# Designing a nanobody against a Slackia LysR family regulator

How can a binder grip a surface where charged side chains, small polar groups and exposed backbone lie among hydrophobic patches? This site on a LysR family transcriptional regulator from Slackia poses that problem, since polar groups that give up water need suitable new partners. All structures and binding outcomes here are computed, not measured.

Target sequence: MNTEHLRYFITTVETSSYAEAARILFITPEGVSKAIKTLEKDYGVPLFEKDGRNIRPTQNGLCFYRKAKQLADGLIDMREWSKNVKQGIRQDE

Starting nanobody: QVQLQESGGGLVQAGGSLKLSCTASGLTDSILILGWFRQIARKKREFVASINVLNGRTNYLDSVKGRFIISRDDAKNTLYLQMNSLKPEDTAVYYCAAGEYPNGWDDESIYKYWGQGTQVTVSS

Residues are numbered sequentially along each chain, not by an antibody scheme. Every edit is in the nanobody, whose binding loops are CDR1, CDR2 and CDR3.

## 1. Glu100Leu

In CDR3, Glu100 forms a salt bridge with target Arg56. What does Glu100Leu do?

Prediction: Binding is about level by the score, so the starting design stays. Leucine only grazes Arg56, and binder Tyr101 loses its hydrogen bond to target Asp51. The contacts do not explain why these losses cost so little.

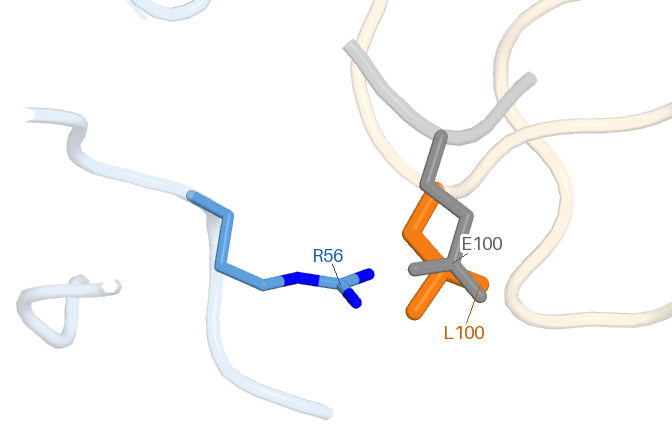
Glu100Leu beside target Arg56, with the old side chain gray, the new one orange and target residues blue. These views use one predicted model apiece and draw its polar contacts as dashes; the discussion ignores those that don't recur across predictions.

## 2. Asn103His

Asn103 in CDR3 makes a backbone-to-backbone hydrogen bond with target Thr15 and rests against target Ser17. How does Asn103His fare?

Prediction: The predicted effect is neutral, and asparagine stays. Histidine keeps the Ser17 contact and reaches target Glu20, perhaps offsetting the lost backbone bond.

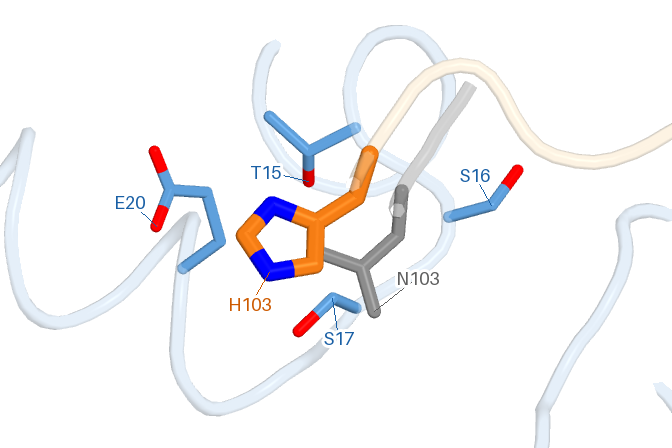
Asn103His with target Thr15, Ser16, Ser17 and Glu20.

## 3. Asn52Thr

Asn52 in CDR2 hydrogen-bonds to the backbone of target Glu14. What follows from Asn52Thr?

Prediction: Predicted binding is essentially unchanged, and the edit is dropped. The shorter threonine hardly reaches Glu14, and binder Leu54 loses contact with target Val13 and Glu14, suggesting some tolerance here.

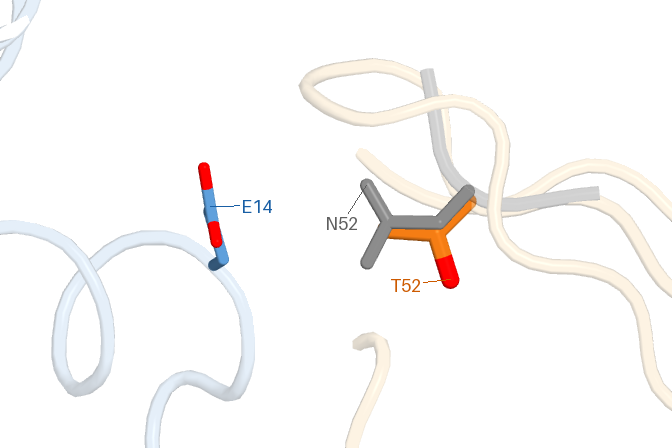
Asn52Thr with target Glu14.

## 4. Ser30Arg

Ser30 in CDR1 only brushes target Arg56. What happens with Ser30Arg?

Prediction: Predicted binding is stronger, and this variant becomes the best design so far. Arg30 lies against Arg56 despite their shared positive charge. Arginines can stack their flat ends, so the added contact may outweigh the repulsion.

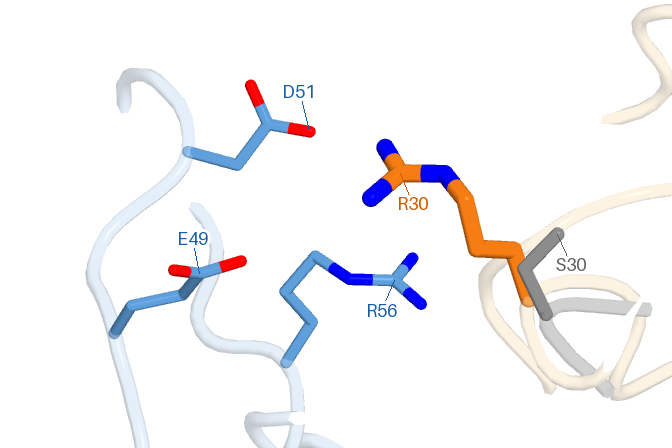
Ser30Arg with target Glu49, Asp51 and Arg56.

## 5. Ile110Arg

Ile110 in CDR3 has no consistent contact with the target. Does Ile110Arg change anything?

Prediction: The predicted effect is positive, and Arg110 is carried forward. It just reaches target Asn54, while binder Asn103 trades its contact with target Ser17 for hydrogen bonds to the backbone of target Thr15 and Ser16. A polar residue may suit this edge, or help indirectly by shifting the loop.

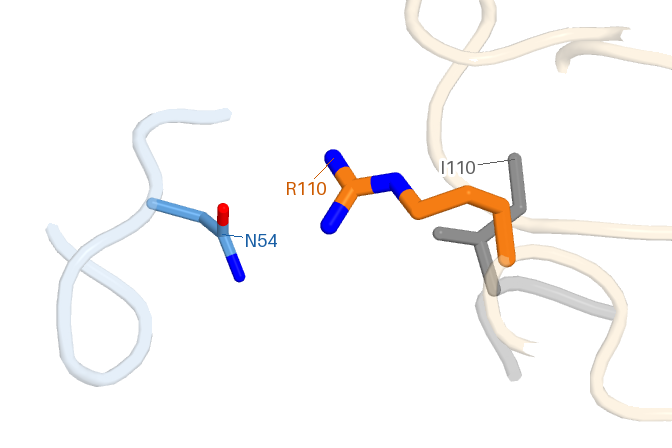
Ile110Arg with target Asn54.

## 6. Arg110Gln

Arg110 makes only glancing contact with target Asn54. How does the uncharged Arg110Gln variant compare?

Prediction: The two are about equal by the score, so arginine stays. Glutamine hydrogen-bonds to Asn54, and CDR3 contacts rearrange along target residues 14 to 16. Positive charge seems unnecessary here.

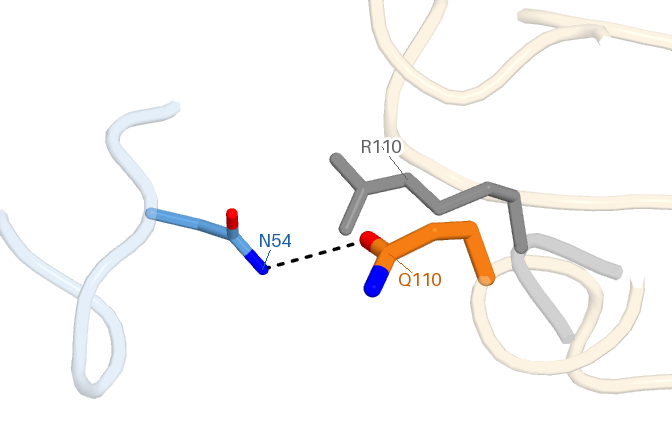
Arg110Gln with target Asn54.

## 7. Arg30Thr and Tyr101Arg

Arg30 lies against target Arg56, while Tyr101 in CDR3 touches target Asp51 and Asn54, hydrogen-bonding to the former. What do Arg30Thr and Tyr101Arg do together?

Prediction: Predicted binding is far weaker, and neither edit is kept. Arg101 forms a salt bridge with Asp51 and touches target Ser16 and Asn54, but Thr30 has no stable partner, and binder Asn103 loses its bonds to the target backbone. The salt bridge apparently cannot cover the losses, though either edit could be responsible.

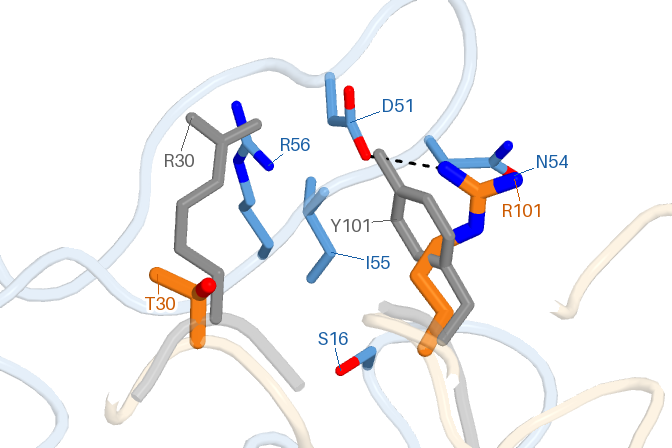
Arg30Thr and Tyr101Arg with target Ser16, Asp51, Asn54 and Arg56.

## 8. Pro102Phe

Pro102 in CDR3 sits against target Thr15 and Ser16. What is the effect of Pro102Phe?

Prediction: The variant is far inferior by the score and is discarded. Phe102 still touches Thr15, and its backbone bonds to Ser16. However, binder Asn103 loses its bond to Thr15, and binder Leu54 leaves target Val13 and Glu14. The bulky ring probably disturbs how both loops sit.

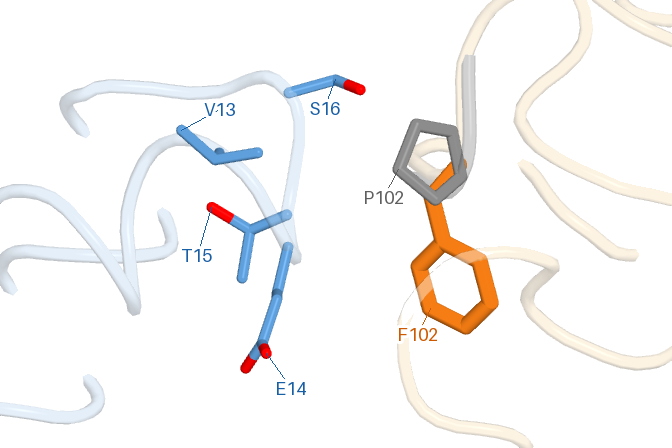
Pro102Phe with target Val13, Glu14, Thr15 and Ser16.

## 9. Glu100Tyr

Glu100 pairs with target Arg56 but also lies near the like-charged target Asp51. How does Glu100Tyr fare?

Prediction: The predicted effect is negligible, and glutamate stays. Tyrosine scarcely meets Arg56. Removing an attraction and a repulsion together may roughly cancel, which would also fit the leucine variant.

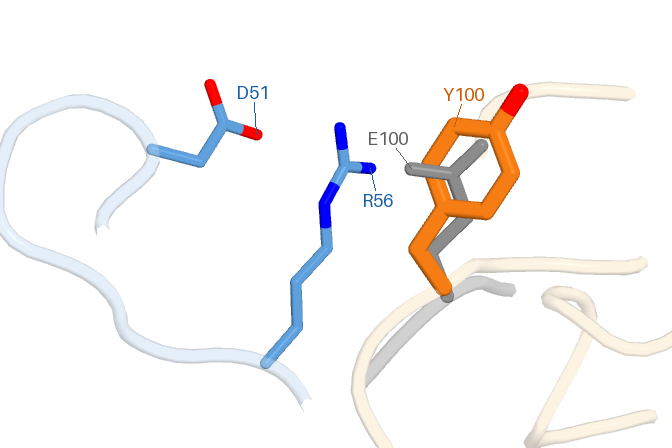
Glu100Tyr with target Asp51 and Arg56.

## 10. Arg30Tyr and Leu54Tyr

Arg30 contacts target Arg56, and Leu54 in CDR2 nestles against target Val13, Glu14 and Tyr65. What comes of combining Arg30Tyr and Leu54Tyr?

Prediction: The predicted effect is strongly negative, and both edits are dropped. The nanobody cannot be placed reliably, so contacts offer no explanation. Tyrosine might crowd the space that leucine fills, but neither edit is tested alone.

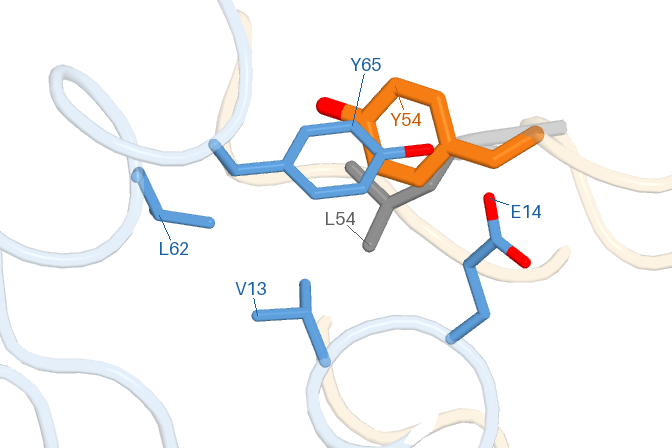
Leu54Tyr with target Val13, Glu14, Leu62 and Tyr65.

## 11. Asn55Asp

Asn55 in CDR2 touches target Glu14 and hydrogen-bonds to it. What does Asn55Asp do?

Prediction: Predicted binding is weaker, so asparagine remains. Aspartate still touches Glu14, but the hydrogen bond is gone. The likely cost is replacing an amide donor with a negative charge beside another carboxylate.

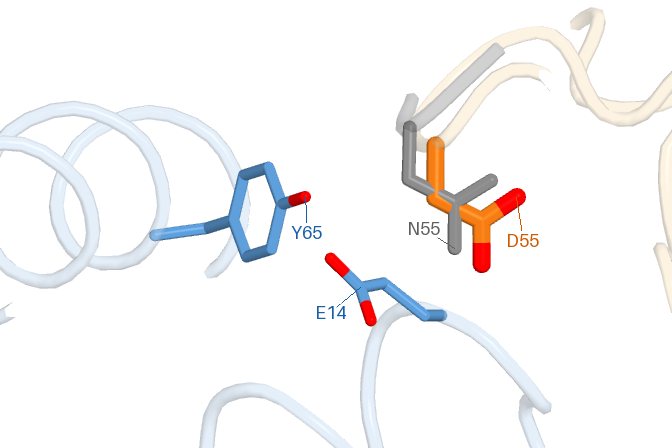
Asn55Asp with target Glu14 and Tyr65.

## 12. Leu32Met and Pro102Ala

Leu32 in CDR1 rests on target Pro57, and Pro102 on target Thr15 and Ser16. How do Leu32Met and Pro102Ala fare together?

Prediction: Superior by the score, this variant becomes the best design so far. Met32 keeps the Pro57 contact, while Ala102 touches Thr15 and bonds to Ser16 through its backbone. Binder Tyr101 gains contact with Ser16, and binder Asn103 exchanges its earlier bonds for backbone pairing with Thr15 and contact with target Ser17.

Unlike proline, alanine has a backbone NH to donate, and it lacks phenylalanine's bulk. That may help, although the credit cannot be divided between the edits.

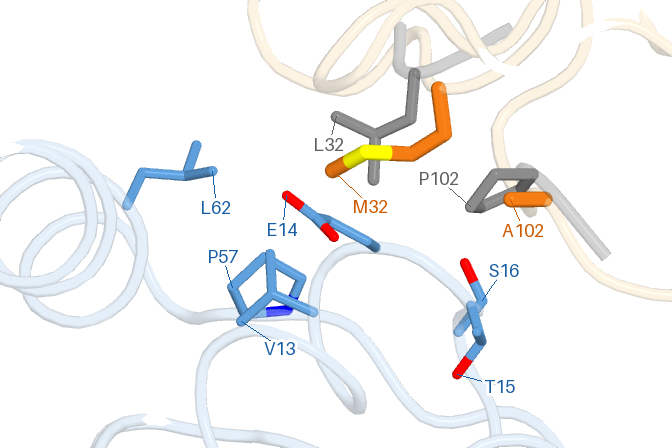
Leu32Met and Pro102Ala with target Thr15, Ser16, Pro57 and Leu62.

## 13. Arg110Phe

In the best design so far, Arg110 now hydrogen-bonds to target Asn54. What follows from Arg110Phe?

Prediction: The predicted effect is negative, and arginine is retained. Phenylalanine only skims Asn54. Like the original isoleucine, it has no polar group to offer that amide, which may explain the result.

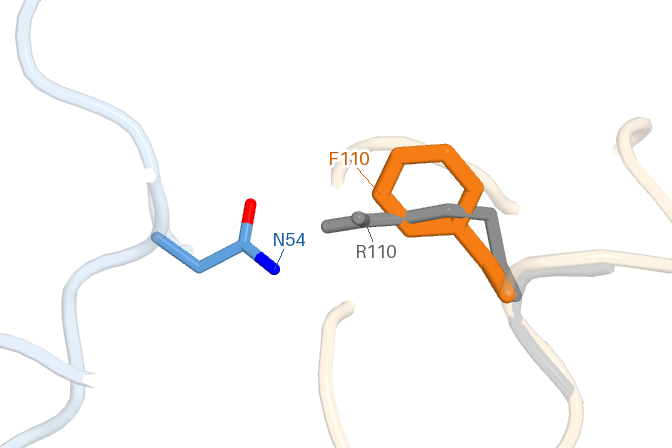
Arg110Phe with target Asn54.

## 14. Met32Leu and Asn103Ser

Met32 touches target Pro57, while Asn103 pairs with the backbone of target Thr15 and lies against target Ser16 and Ser17. What happens with Met32Leu plus Asn103Ser?

Prediction: The pair is inferior by the score and is set aside. Leu32 still meets Pro57, and Ser103 keeps the Thr15 pairing and bonds to the Ser16 backbone, but misses Ser17. Binder Asp29 loses contact with target Leu62, and binder Tyr101 no longer rests on target Ser16 and Asp51. Looser packing, caused by either edit or both, may be the reason.

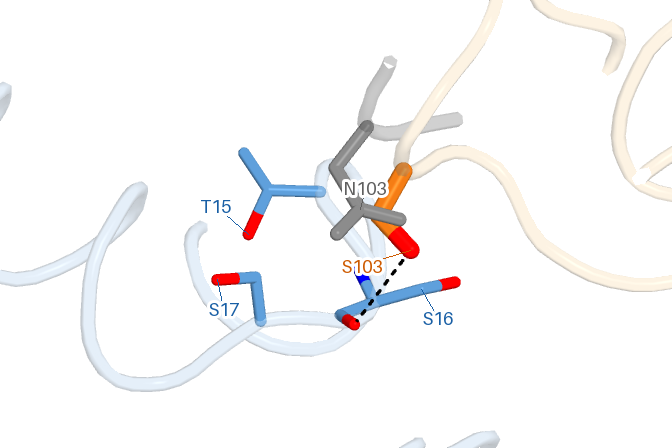
Asn103Ser with target Thr15, Ser16 and Ser17.

## 15. Asn103Pro

With Asn103 still lying along target Thr15, Ser16 and Ser17, what does Asn103Pro do?

Prediction: Predicted binding is much weaker, and the edit is rejected. No dependable bound arrangement emerges. Proline lacks a backbone NH and restricts loop shape, so it plausibly prevents pairing with Thr15.

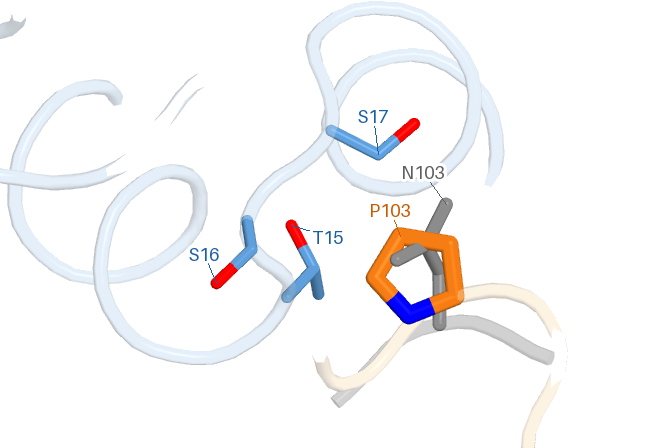
Asn103Pro with target Thr15, Ser16 and Ser17.

## 16. Asn103Gln

Asn103Gln lengthens the amide side chain beside target Thr15, Ser16 and Ser17 by one carbon. How does it compare?

Prediction: The predicted effect is negative, so asparagine stays. Glutamine preserves the Thr15 backbone bond and the Ser17 contact but no longer rests on Ser16, suggesting that the longer chain fits less snugly.

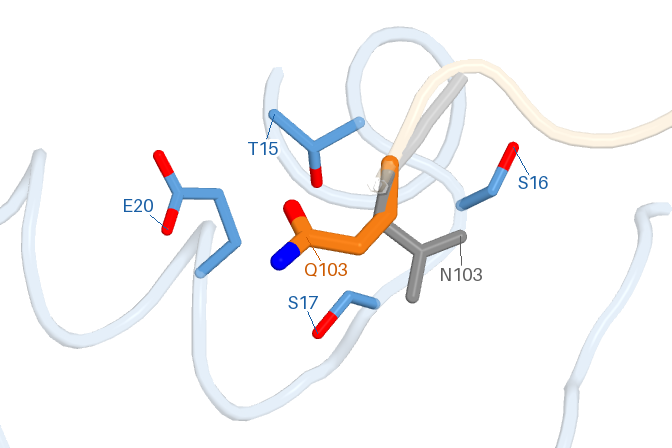
Asn103Gln with target Thr15, Ser16, Ser17 and Glu20.

## What this target wants from a binder

The overall best is variant 12, carrying Ser30Arg, Leu32Met, Pro102Ala and Ile110Arg. Its predicted binding is far stronger than that of the starting design, and its interface is modelled with moderate confidence.

Final sequence: QVQLQESGGGLVQAGGSLKLSCTASGLTDRIMILGWFRQIARKKREFVASINVLNGRTNYLDSVKGRFIISRDDAKNTLYLQMNSLKPEDTAVYYCAAGEYANGWDDESRYKYWGQGTQVTVSS

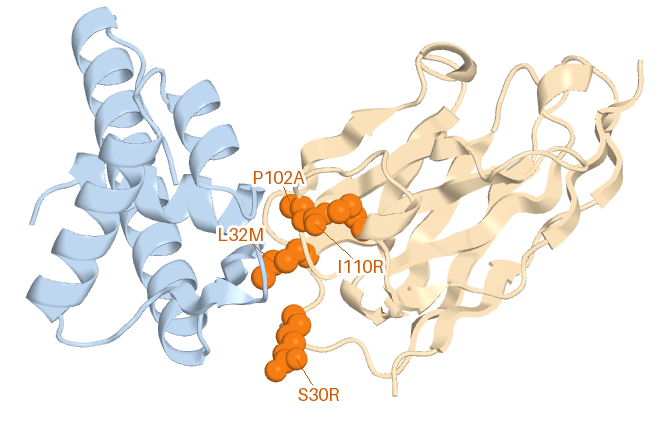
The final complex, with the target pale blue, the nanobody pale orange and side chains that differ from the start as orange spheres.

The predictions favor a CDR3 that lies closely along target Thr15 to Ser17, with a small residue at binder position 102 and asparagine at 103, both bonding through their backbones. Binder Tyr101 covers target Asp51 and Asn54, and position 110 does best with a long polar side chain, arginine or glutamine. The salt bridge from binder Glu100 appears dispensable.

In CDR1, the predictions favor Arg30 near target Arg56 despite the like charges. Binder Met32, whose own contribution is unresolved, rests on target Pro57, and the unedited Asp29 pairs with target Arg66. In CDR2, the favored design keeps hydrophobic Leu54 against target Val13 and Tyr65, and a neutral donor at position 55 facing target Glu14.

The predictions argue against giving the binder a bulky ring at 102, proline or glutamine at 103, a hydrophobic residue at 110 or a negative charge at 55. Tyr54 and Arg101 also warrant caution, though each appears only alongside the loss of Arg30.